# Changing a nanobody against a YARHG domain-containing protein

The target is a YARHG domain-containing protein from Devosia, and the binder is a nanobody. Residues are numbered sequentially along each chain as shown.

Target sequence: MLRGFVLTLALLAGTGAAMANCYEGLGCDDSAYFSKPQLRQLSCQSLWEVRNMIYQQNGYCFQSDRARKVFSNAGCWINDQGAVKLNVYERKNVATIAEVEKSRGCN

Starting nanobody, the first running best: QVQLVESGGGLVQAEGSLRLSCLVSGDVSLIIYMGWYRQAPGKQREFVARILFDGGTIYADSVRGRFTISKDNSKKTLYLQMGSLQPEDTAVYYCRLLAAEDYWGQGTQVTVSS

Folding the sequences together gives this model.
Amino acid sequence: MLRGFVLTLALLAGTGAAMANCYEGLGCDDSAYFSKPQLRQLSCQSLWEVRNMIYQQNGYCFQSDRARKVFSNAGCWINDQGAVKLNVYERKNVATIAEVEKSRGCN
Amino acid sequence: QVQLVESGGGLVQAEGSLRLSCLVSGDVSLIIYMGWYRQAPGKQREFVARILFDGGTIYADSVRGRFTISKDNSKKTLYLQMGSLQPEDTAVYYCRLLAAEDYWGQGTQVTVSS
Repeated sequence: MLRGFVLTLALLAGTGAAMANCYEGLGCDDSAYFSKPQLRQLSCQSLWEVRNMIYQQNGYCFQSDRARKVFSNAGCWINDQGAVKLNVYERKNVATIAEVEKSRGCN
Repeated sequence: QVQLVESGGGLVQAEGSLRLSCLVSGDVSLIIYMGWYRQAPGKQREFVARILFDGGTIYADSVRGRFTISKDNSKKTLYLQMGSLQPEDTAVYYCRLLAAEDYWGQGTQVTVSS
């Protein structure tokens, strides 16, 4: 009951579903590389939101009016986007989504 | 043709409860999340809550602990259980489905009287 129970509860609370975004067909943004063919099926709004949800899950506090209308800053703790730490999957996925956004003329 | 139809709005006294429903019709691909937004008179539309494809939930600070978002995939329905309602919760509430495309319902009015 003691150590195993506490560790299990802490792991569930600390590492659980609240930290990763997982999408039908794409996979989880922190553990899979998103495919360009599937990203190309998404609208500009969907691409923008999927990319920014990577920052949201890593604690970014959104600054722009557009982002604040869509994303909750509840529980955020990082005001500088450059200070947000992304793992290798997250970094690649941000770059791939941005590339698709650019090729689609979204920006 | 995808359509989102909200229901369950109405007039309720402060501290009361309402449950909003949003029925999704049509075929939807690449679902990212479903959510609720609201727009009070003279204000911009604001985020209330969303539920991700995998079931993860996110709430605006103003509703955390009072509202609960949920979904029933077999009925293709999104819910918002609203408790401890206050006059400042008065707004048109919109269902949203973010997928390959971005879909919005027409909204349902919630009015909280003091």

Everything said here about structure and binding is inferred by computation; none of it has been observed in an experiment.

1. Suppose someone swapped in threonine for glutamate, E to T at position 101, in the binder's CDR3. Would that be an upgrade for binding? No, a predicted downgrade, so the starting design stays the running best. What did E101 do? Rather little directly: it only brushes the target's S43 and S46, and T101 keeps no lasting contact at all. The other modelled losses lie elsewhere on the binder, where F47 no longer packs against the target's S72 and R50 gives up a hydrogen bond to the target's Q56. One plausible reason is that the shorter threonine reaches less far, but so slight a contact hardly explains the result alone.

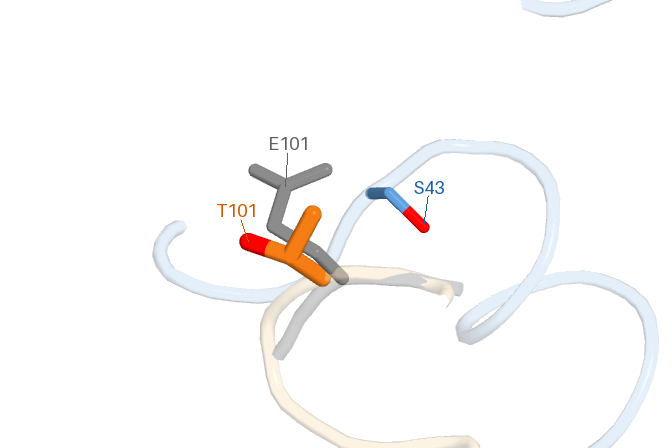
The E to T change at position 101, with the old side chain in gray, the new one in orange and the target's S43 in blue. Only one of the repeated predictions is pictured each time, with dashes for its possible hydrogen bonds; only those that persist from model to model count as bonds in the text.

2. Give a verdict on L to E at position 30, in CDR1: tighter, looser, or same binding? Looser, according to the prediction, and the change is not kept. In the running best, L30 lies against the target's Q41 and L42. E30 manages only faint contact with the target's E24, Q38 and Q41, and the contact with L42 is gone. The binder's R50 also loses its hydrogen bond to the backbone of the target's V70. The likely reason is that a charged side chain is a poor replacement for a greasy one beside L42.

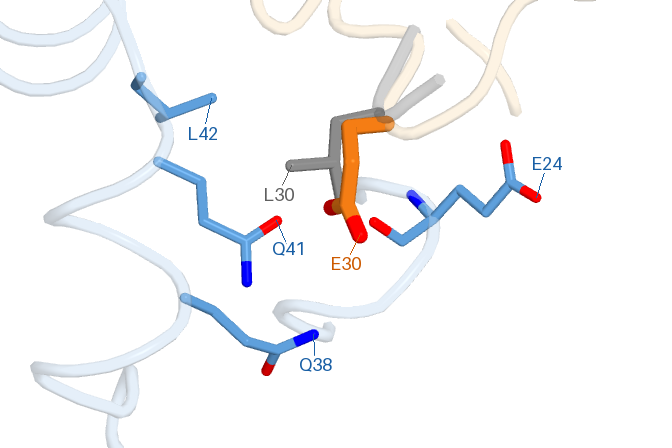
The L to E change at position 30, with the target's E24, Q38, Q41 and L42.

3. Explain how R to D at position 96 changes binding to the target. It is predicted to erode binding, and by a large margin, so the running best stands. Here the starting chemistry is easy to read: R96, in CDR3, is positive and forms a salt bridge with the target's negative E49. Aspartate reverses the binder's charge. The model cannot place D96 with confidence, so no replacement contact can be claimed. The probable reason is simple: two negative side chains repel each other where opposite charges used to attract.

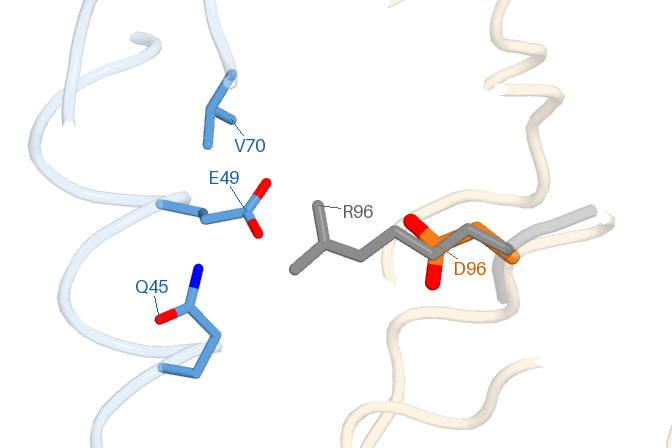
The R to D change at position 96, with the target's Q45, E49 and V70.

4. Now a mutant with two changes: D to S at position 54, in CDR2, and A to P at position 100, in CDR3. With both in place, is binding to the target tightened or loosened? Loosened, by the look of the prediction, and neither change is carried forward. D54 packs against the target's C22, whereas S54 just grazes it. At position 100, the backbone hydrogen bonding to the target's S43 survives the switch to proline. So the visible loss is at position 54, perhaps because serine is the smaller side chain. Still, the changes came together, and this mutant cannot tell us which one did the harm.

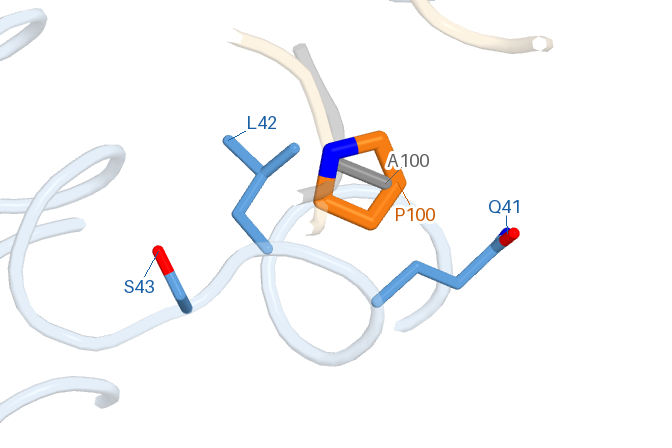
The A to P change at position 100, with the target's Q41, L42 and S43.

5. True or false: relative to the running best, F to L at position 53 together with I to P at position 58, both in CDR2, would favor binding to the target. False; the pair is predicted to disfavor it strongly, and the running best is unchanged. F53 packs against the target's Y23 and E24, while L53 makes only light contact with them. I58 had a marginal contact with the target's Q56, and P58 has none that lasts. R50's hydrogen bond to Q56 and D54's packing on C22 disappear too. Leucine has no aromatic ring to lay against Y23, which may contribute, but the proline could matter as much.

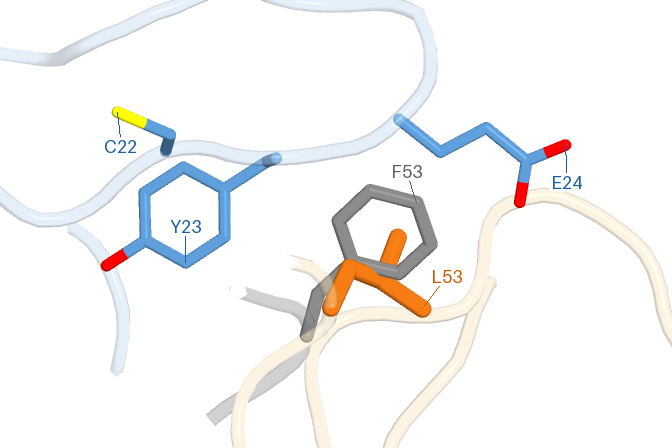
The F to L change at position 53, with the target's C22, Y23 and E24.

6. Take I to R at position 32, in CDR1, and A to Y at position 100, in CDR3. How would this mutant change the interaction with the target? It would weaken it greatly, the prediction says, and the running best holds its place. I32 sits among the target's Y23, L42 and V50, a largely hydrophobic neighborhood. A100 is small and joins the target's S43 backbone to backbone. Neither new side chain is placed with confidence, so the new contacts can't be read. A likely reason is that both replacements are much bulkier, and arginine also brings a charge to a greasy spot. How the blame divides remains unknown.

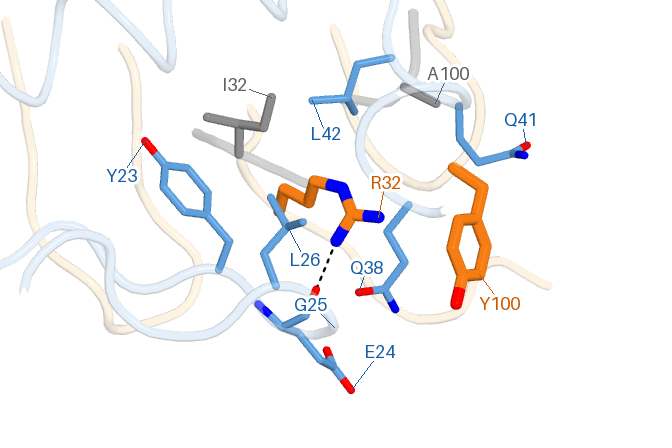
The I to R change at position 32 and the A to Y change at position 100, with the target's Y23, E24, G25, L26, Q38, Q41 and L42.

7. Suppose someone swapped in two larger aromatic side chains, L to W at position 30 in CDR1 and L to F at position 98 in CDR3. Would that be an upgrade for binding? No, a large downgrade, as predicted, and both leucines stay. L30 covers the target's Q41 and L42; L98 rests against S46 and E49. Both replacements are hydrophobic, so greasiness alone evidently isn't enough. Size may be the trouble, since each new ring system needs more room than leucine does. The model isn't sure where either one goes, and the pair doesn't reveal which change costs more.

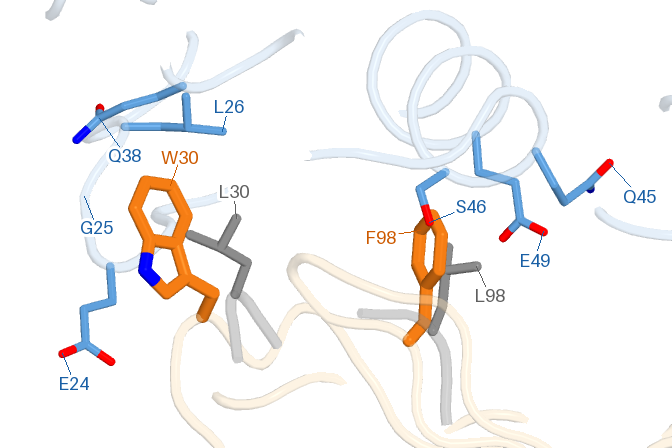
The L to W change at position 30 and the L to F change at position 98, with the target's E24, G25, L26, Q38, Q45, S46 and E49.

8. Give a verdict on F to R at position 53, in CDR2: tighter, looser, or same binding? About the same, by prediction, so the running best is not replaced. Look at what is traded. F53 packs on the target's Y23 and E24. R53 gives up Y23 but keeps its packing on E24 and adds a salt bridge to it, positive against negative. Meanwhile, neighboring D54 loses its contact with the target's C22. The plausible reading is that the new charge attraction roughly pays for the lost packing.

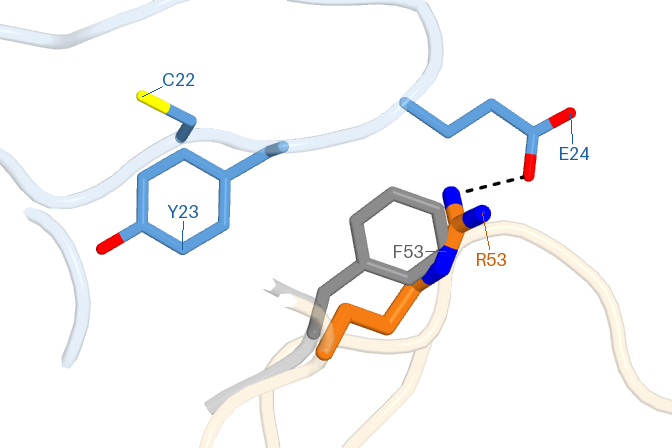
The F to R change at position 53, with the target's C22, Y23 and E24.

9. Here tyrosine goes in twice within CDR3: L to Y at position 98 and A to Y at position 100. Explain how this mutant changes binding to the target. It is predicted to erode binding badly, and the running best remains. L98 packs on the target's S46 and E49, and A100 has its backbone link to S43. With the tyrosines, neither position has a trustworthy modelled placement. Crowding is a reasonable suspicion, since both side chains grow and alanine's grows a great deal. The two changes are not separated here.

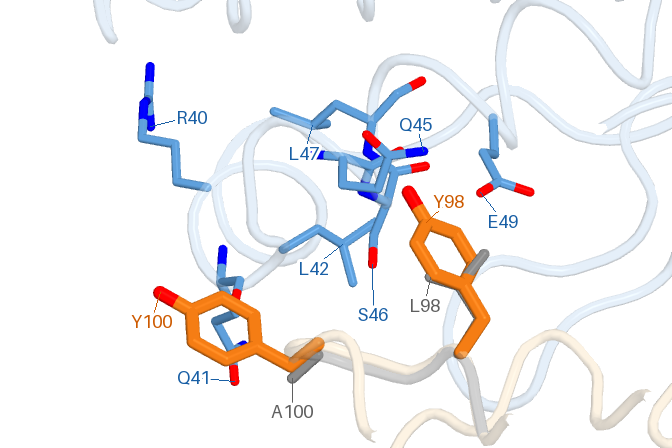
The L to Y change at position 98 and the A to Y change at position 100, laid onto the earlier design's pose, with the target's R40, Q41, L42, Q45, S46, L47 and E49.

10. Return to position 96 in CDR3, this time with R to Y. Is binding to the target tightened or loosened? Tightened, by the look of the prediction, and this mutant becomes the running best. The salt bridge between R96 and the target's E49 goes, but Y96 still reaches E49 through a hydrogen bond. Elsewhere, the binder's F47 gains a backbone-to-backbone hydrogen bond with the target's K69 and packs on V70, while R50 loses its hydrogen bond to Q56. Tyrosine may suit this spot because it is polar enough to bond with E49 without carrying a negative charge, as aspartate did. Why it should surpass arginine is less clear, though the gains around F47 may help.

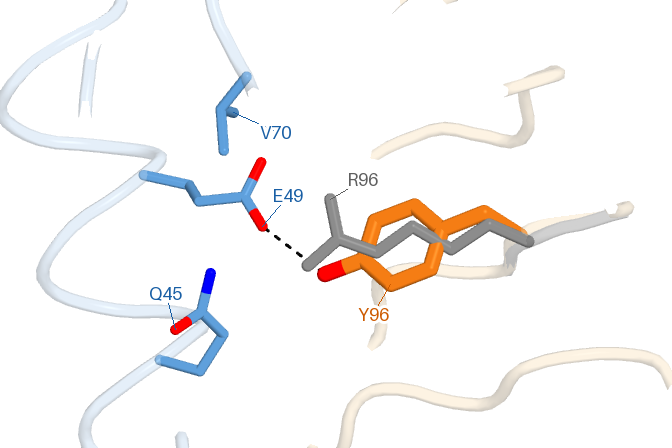
The R to Y change at position 96, with the target's Q45, E49 and V70.

11. True or false: relative to the running best, which now carries Y96, L to R at position 30 in CDR1 plus F to I at position 53 in CDR2 would favor binding to the target. False; it would disfavor binding by a wide margin, as modelled, and Y96 goes on without these changes. Yet R30 looks busy: it hydrogen-bonds to the target's Q38 and Q41 and packs on Q41. What it lacks is L30's contact with L42. I53 only skims the target's C22 and E24, where F53 had packed on E24, and D54 lets go of C22. New polar bonds evidently don't cover the combined cost, perhaps because hydrophobic contact is lost.

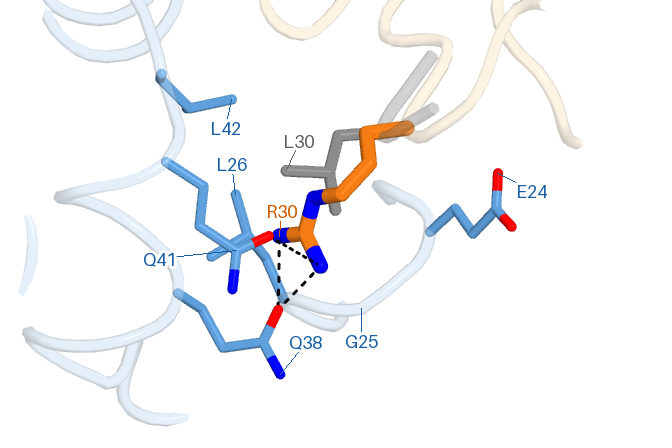
The L to R change at position 30, with the target's E24, G25, L26, Q38, Q41 and L42.

12. Consider L to Q at position 52, in CDR2, with Y to N at position 96, in CDR3. How would this mutant change the interaction with the target? It would weaken it severely, by prediction, and the running best keeps both L52 and Y96. L52 packs on the target's N21, and Y96 hydrogen-bonds to E49. Neither new residue is confidently positioned. Asparagine is polar like tyrosine but much shorter and without a ring, so it may fail to do tyrosine's job. That is only a possibility, because the change at position 52 came along with it.

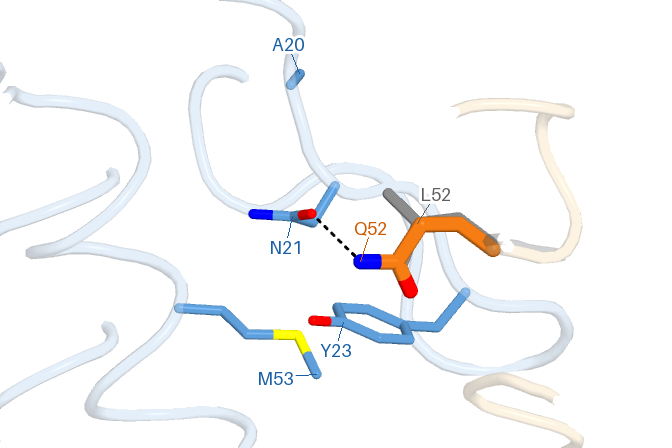
The L to Q change at position 52, with the target's A20, N21, Y23 and M53.

13. Suppose someone swapped in methionine for leucine, L to M at position 98 in CDR3, and nothing else. Would that be an upgrade for binding? No, a large predicted downgrade, and L98 stays. This is an instructive result, because methionine is also hydrophobic and not far from leucine in size. L98 packs on the target's S46 and E49; M98 has no reliable placement. Perhaps the difference in shape matters, methionine being longer and unbranched. With only one change made, the predicted loss does belong to position 98.

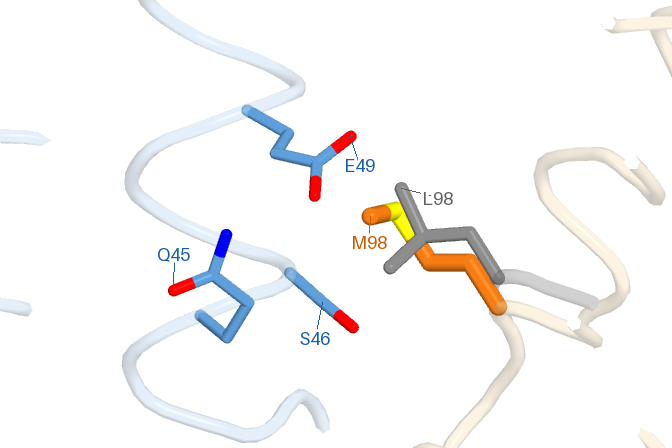
The L to M change at position 98, with the target's Q45, S46 and E49.

14. Give a verdict on I to P at position 32, in CDR1, combined with L to F at position 98, in CDR3: tighter, looser, or same binding? Much looser, the prediction says, and the running best is kept. I32 touches the target's Y23, L42 and V50, and L98 packs on S46 and E49. Confidence in the placement of both replacements is lacking. Proline is hydrophobic, but it is rigid and smaller than isoleucine, so it may fill the space among those three residues poorly. Phenylalanine's share in the loss can't be separated out.

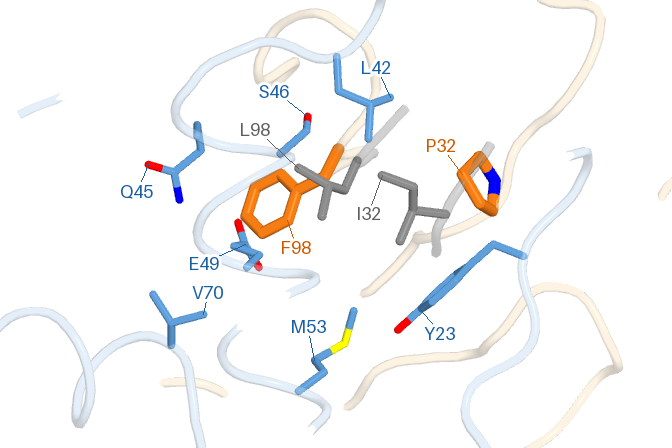
The I to P change at position 32 and the L to F change at position 98, laid onto the earlier design's pose, with the target's Y23, L42, Q45, S46, E49, M53 and V70.

15. Two changes in CDR2 come next: F to G at position 53 and I to T at position 58. Explain how they change binding to the target. They are predicted to boost it, and the running best now carries G53 and T58 as well as Y96. Is that what the contacts suggest? Hardly. F53 had packed on the target's E24, and glycine, with no side chain to offer, holds on to nothing there. T58 brushes the target's Q56 just as lightly as I58 did. The contacts don't explain the gain, and the pair doesn't show which change brings it.

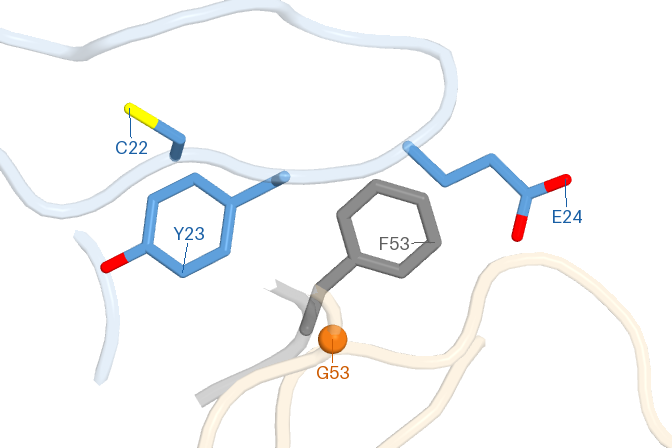
The F to G change at position 53, with the target's C22, Y23 and E24.

16. Finally, put the ring back and alter its neighbor: G to F at position 53 and D to S at position 54, both in CDR2. Is binding to the target tightened or loosened? Tightened, by the look of the prediction, and both changes enter the running best. F53 packs on the target's Y23 and E24, while S54 packs on C22, where D54 had made weak contact with A20 and C22. In CDR1, the backbones of L30 and I31 gain hydrogen bonds to E24. The aromatic ring probably helps by restoring contact with Y23, but serine arrived at the same time, so the credit stays shared.

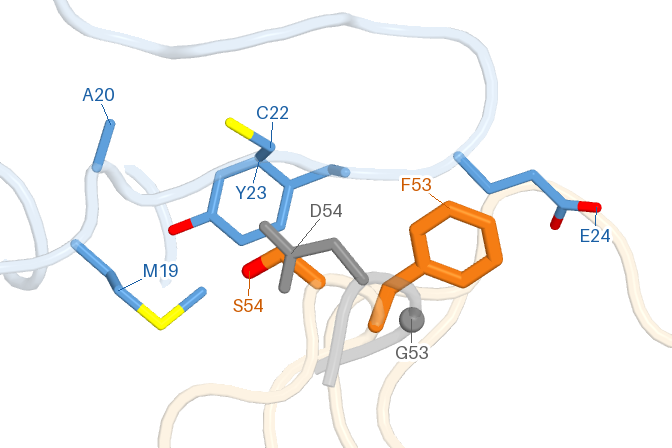
The G to F change at position 53 and the D to S change at position 54, with the target's M19, A20, C22, Y23 and E24.

This last mutant is the best design overall, predicted to bind far better than the start. It differs from it by S54, T58 and Y96, with F53 back in place.

Final nanobody: QVQLVESGGGLVQAEGSLRLSCLVSGDVSLIIYMGWYRQAPGKQREFVARILFSGGTTYADSVRGRFTISKDNSKKTLYLQMGSLQPEDTAVYYCYLLAAEDYWGQGTQVTVSS

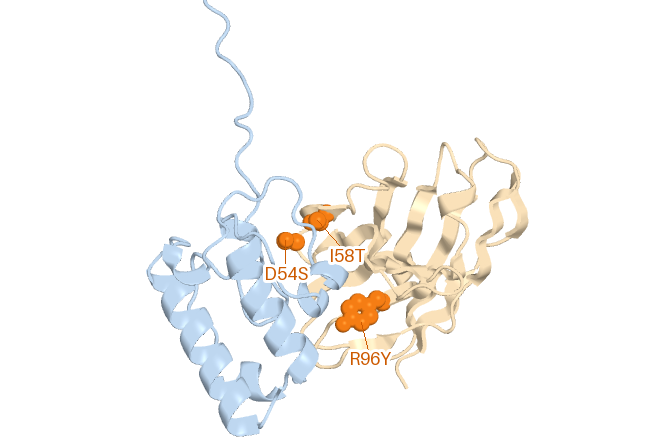
The whole final complex, with the target in pale blue, the binder in pale orange and the side chains that differ from the start as orange spheres.

So what does this target want from a binder? The predictions favor a hydrophobic core with well-chosen polar contacts around it. At position 98, keep leucine: methionine alone is predicted to be very costly, and the mutants with phenylalanine or tyrosine there also fare badly. At position 30, leucine suits Q41 and L42; glutamate alone is unfavorable, and arginine and tryptophan appear only in losing pairs. I32 and L52 also look worth keeping, though their replacements were never tried alone.

At position 96, the predictions favor tyrosine, which can hydrogen-bond to the target's E49. Avoid a negative charge there. At position 100, small alanine is the safest choice, since tyrosine occurs only in strongly losing pairs. E101 is also best left alone, despite its slight contact.

CDR2 calls for more caution. Phenylalanine at position 53 serves the final design well, yet arginine is predicted to be about equal in the starting design, and glycine was part of an improvement. Serine at position 54 belongs to one losing pair and one winning pair, so its value depends on its company or remains unresolved. Threonine at position 58 is in the best design, but its own contribution was never isolated.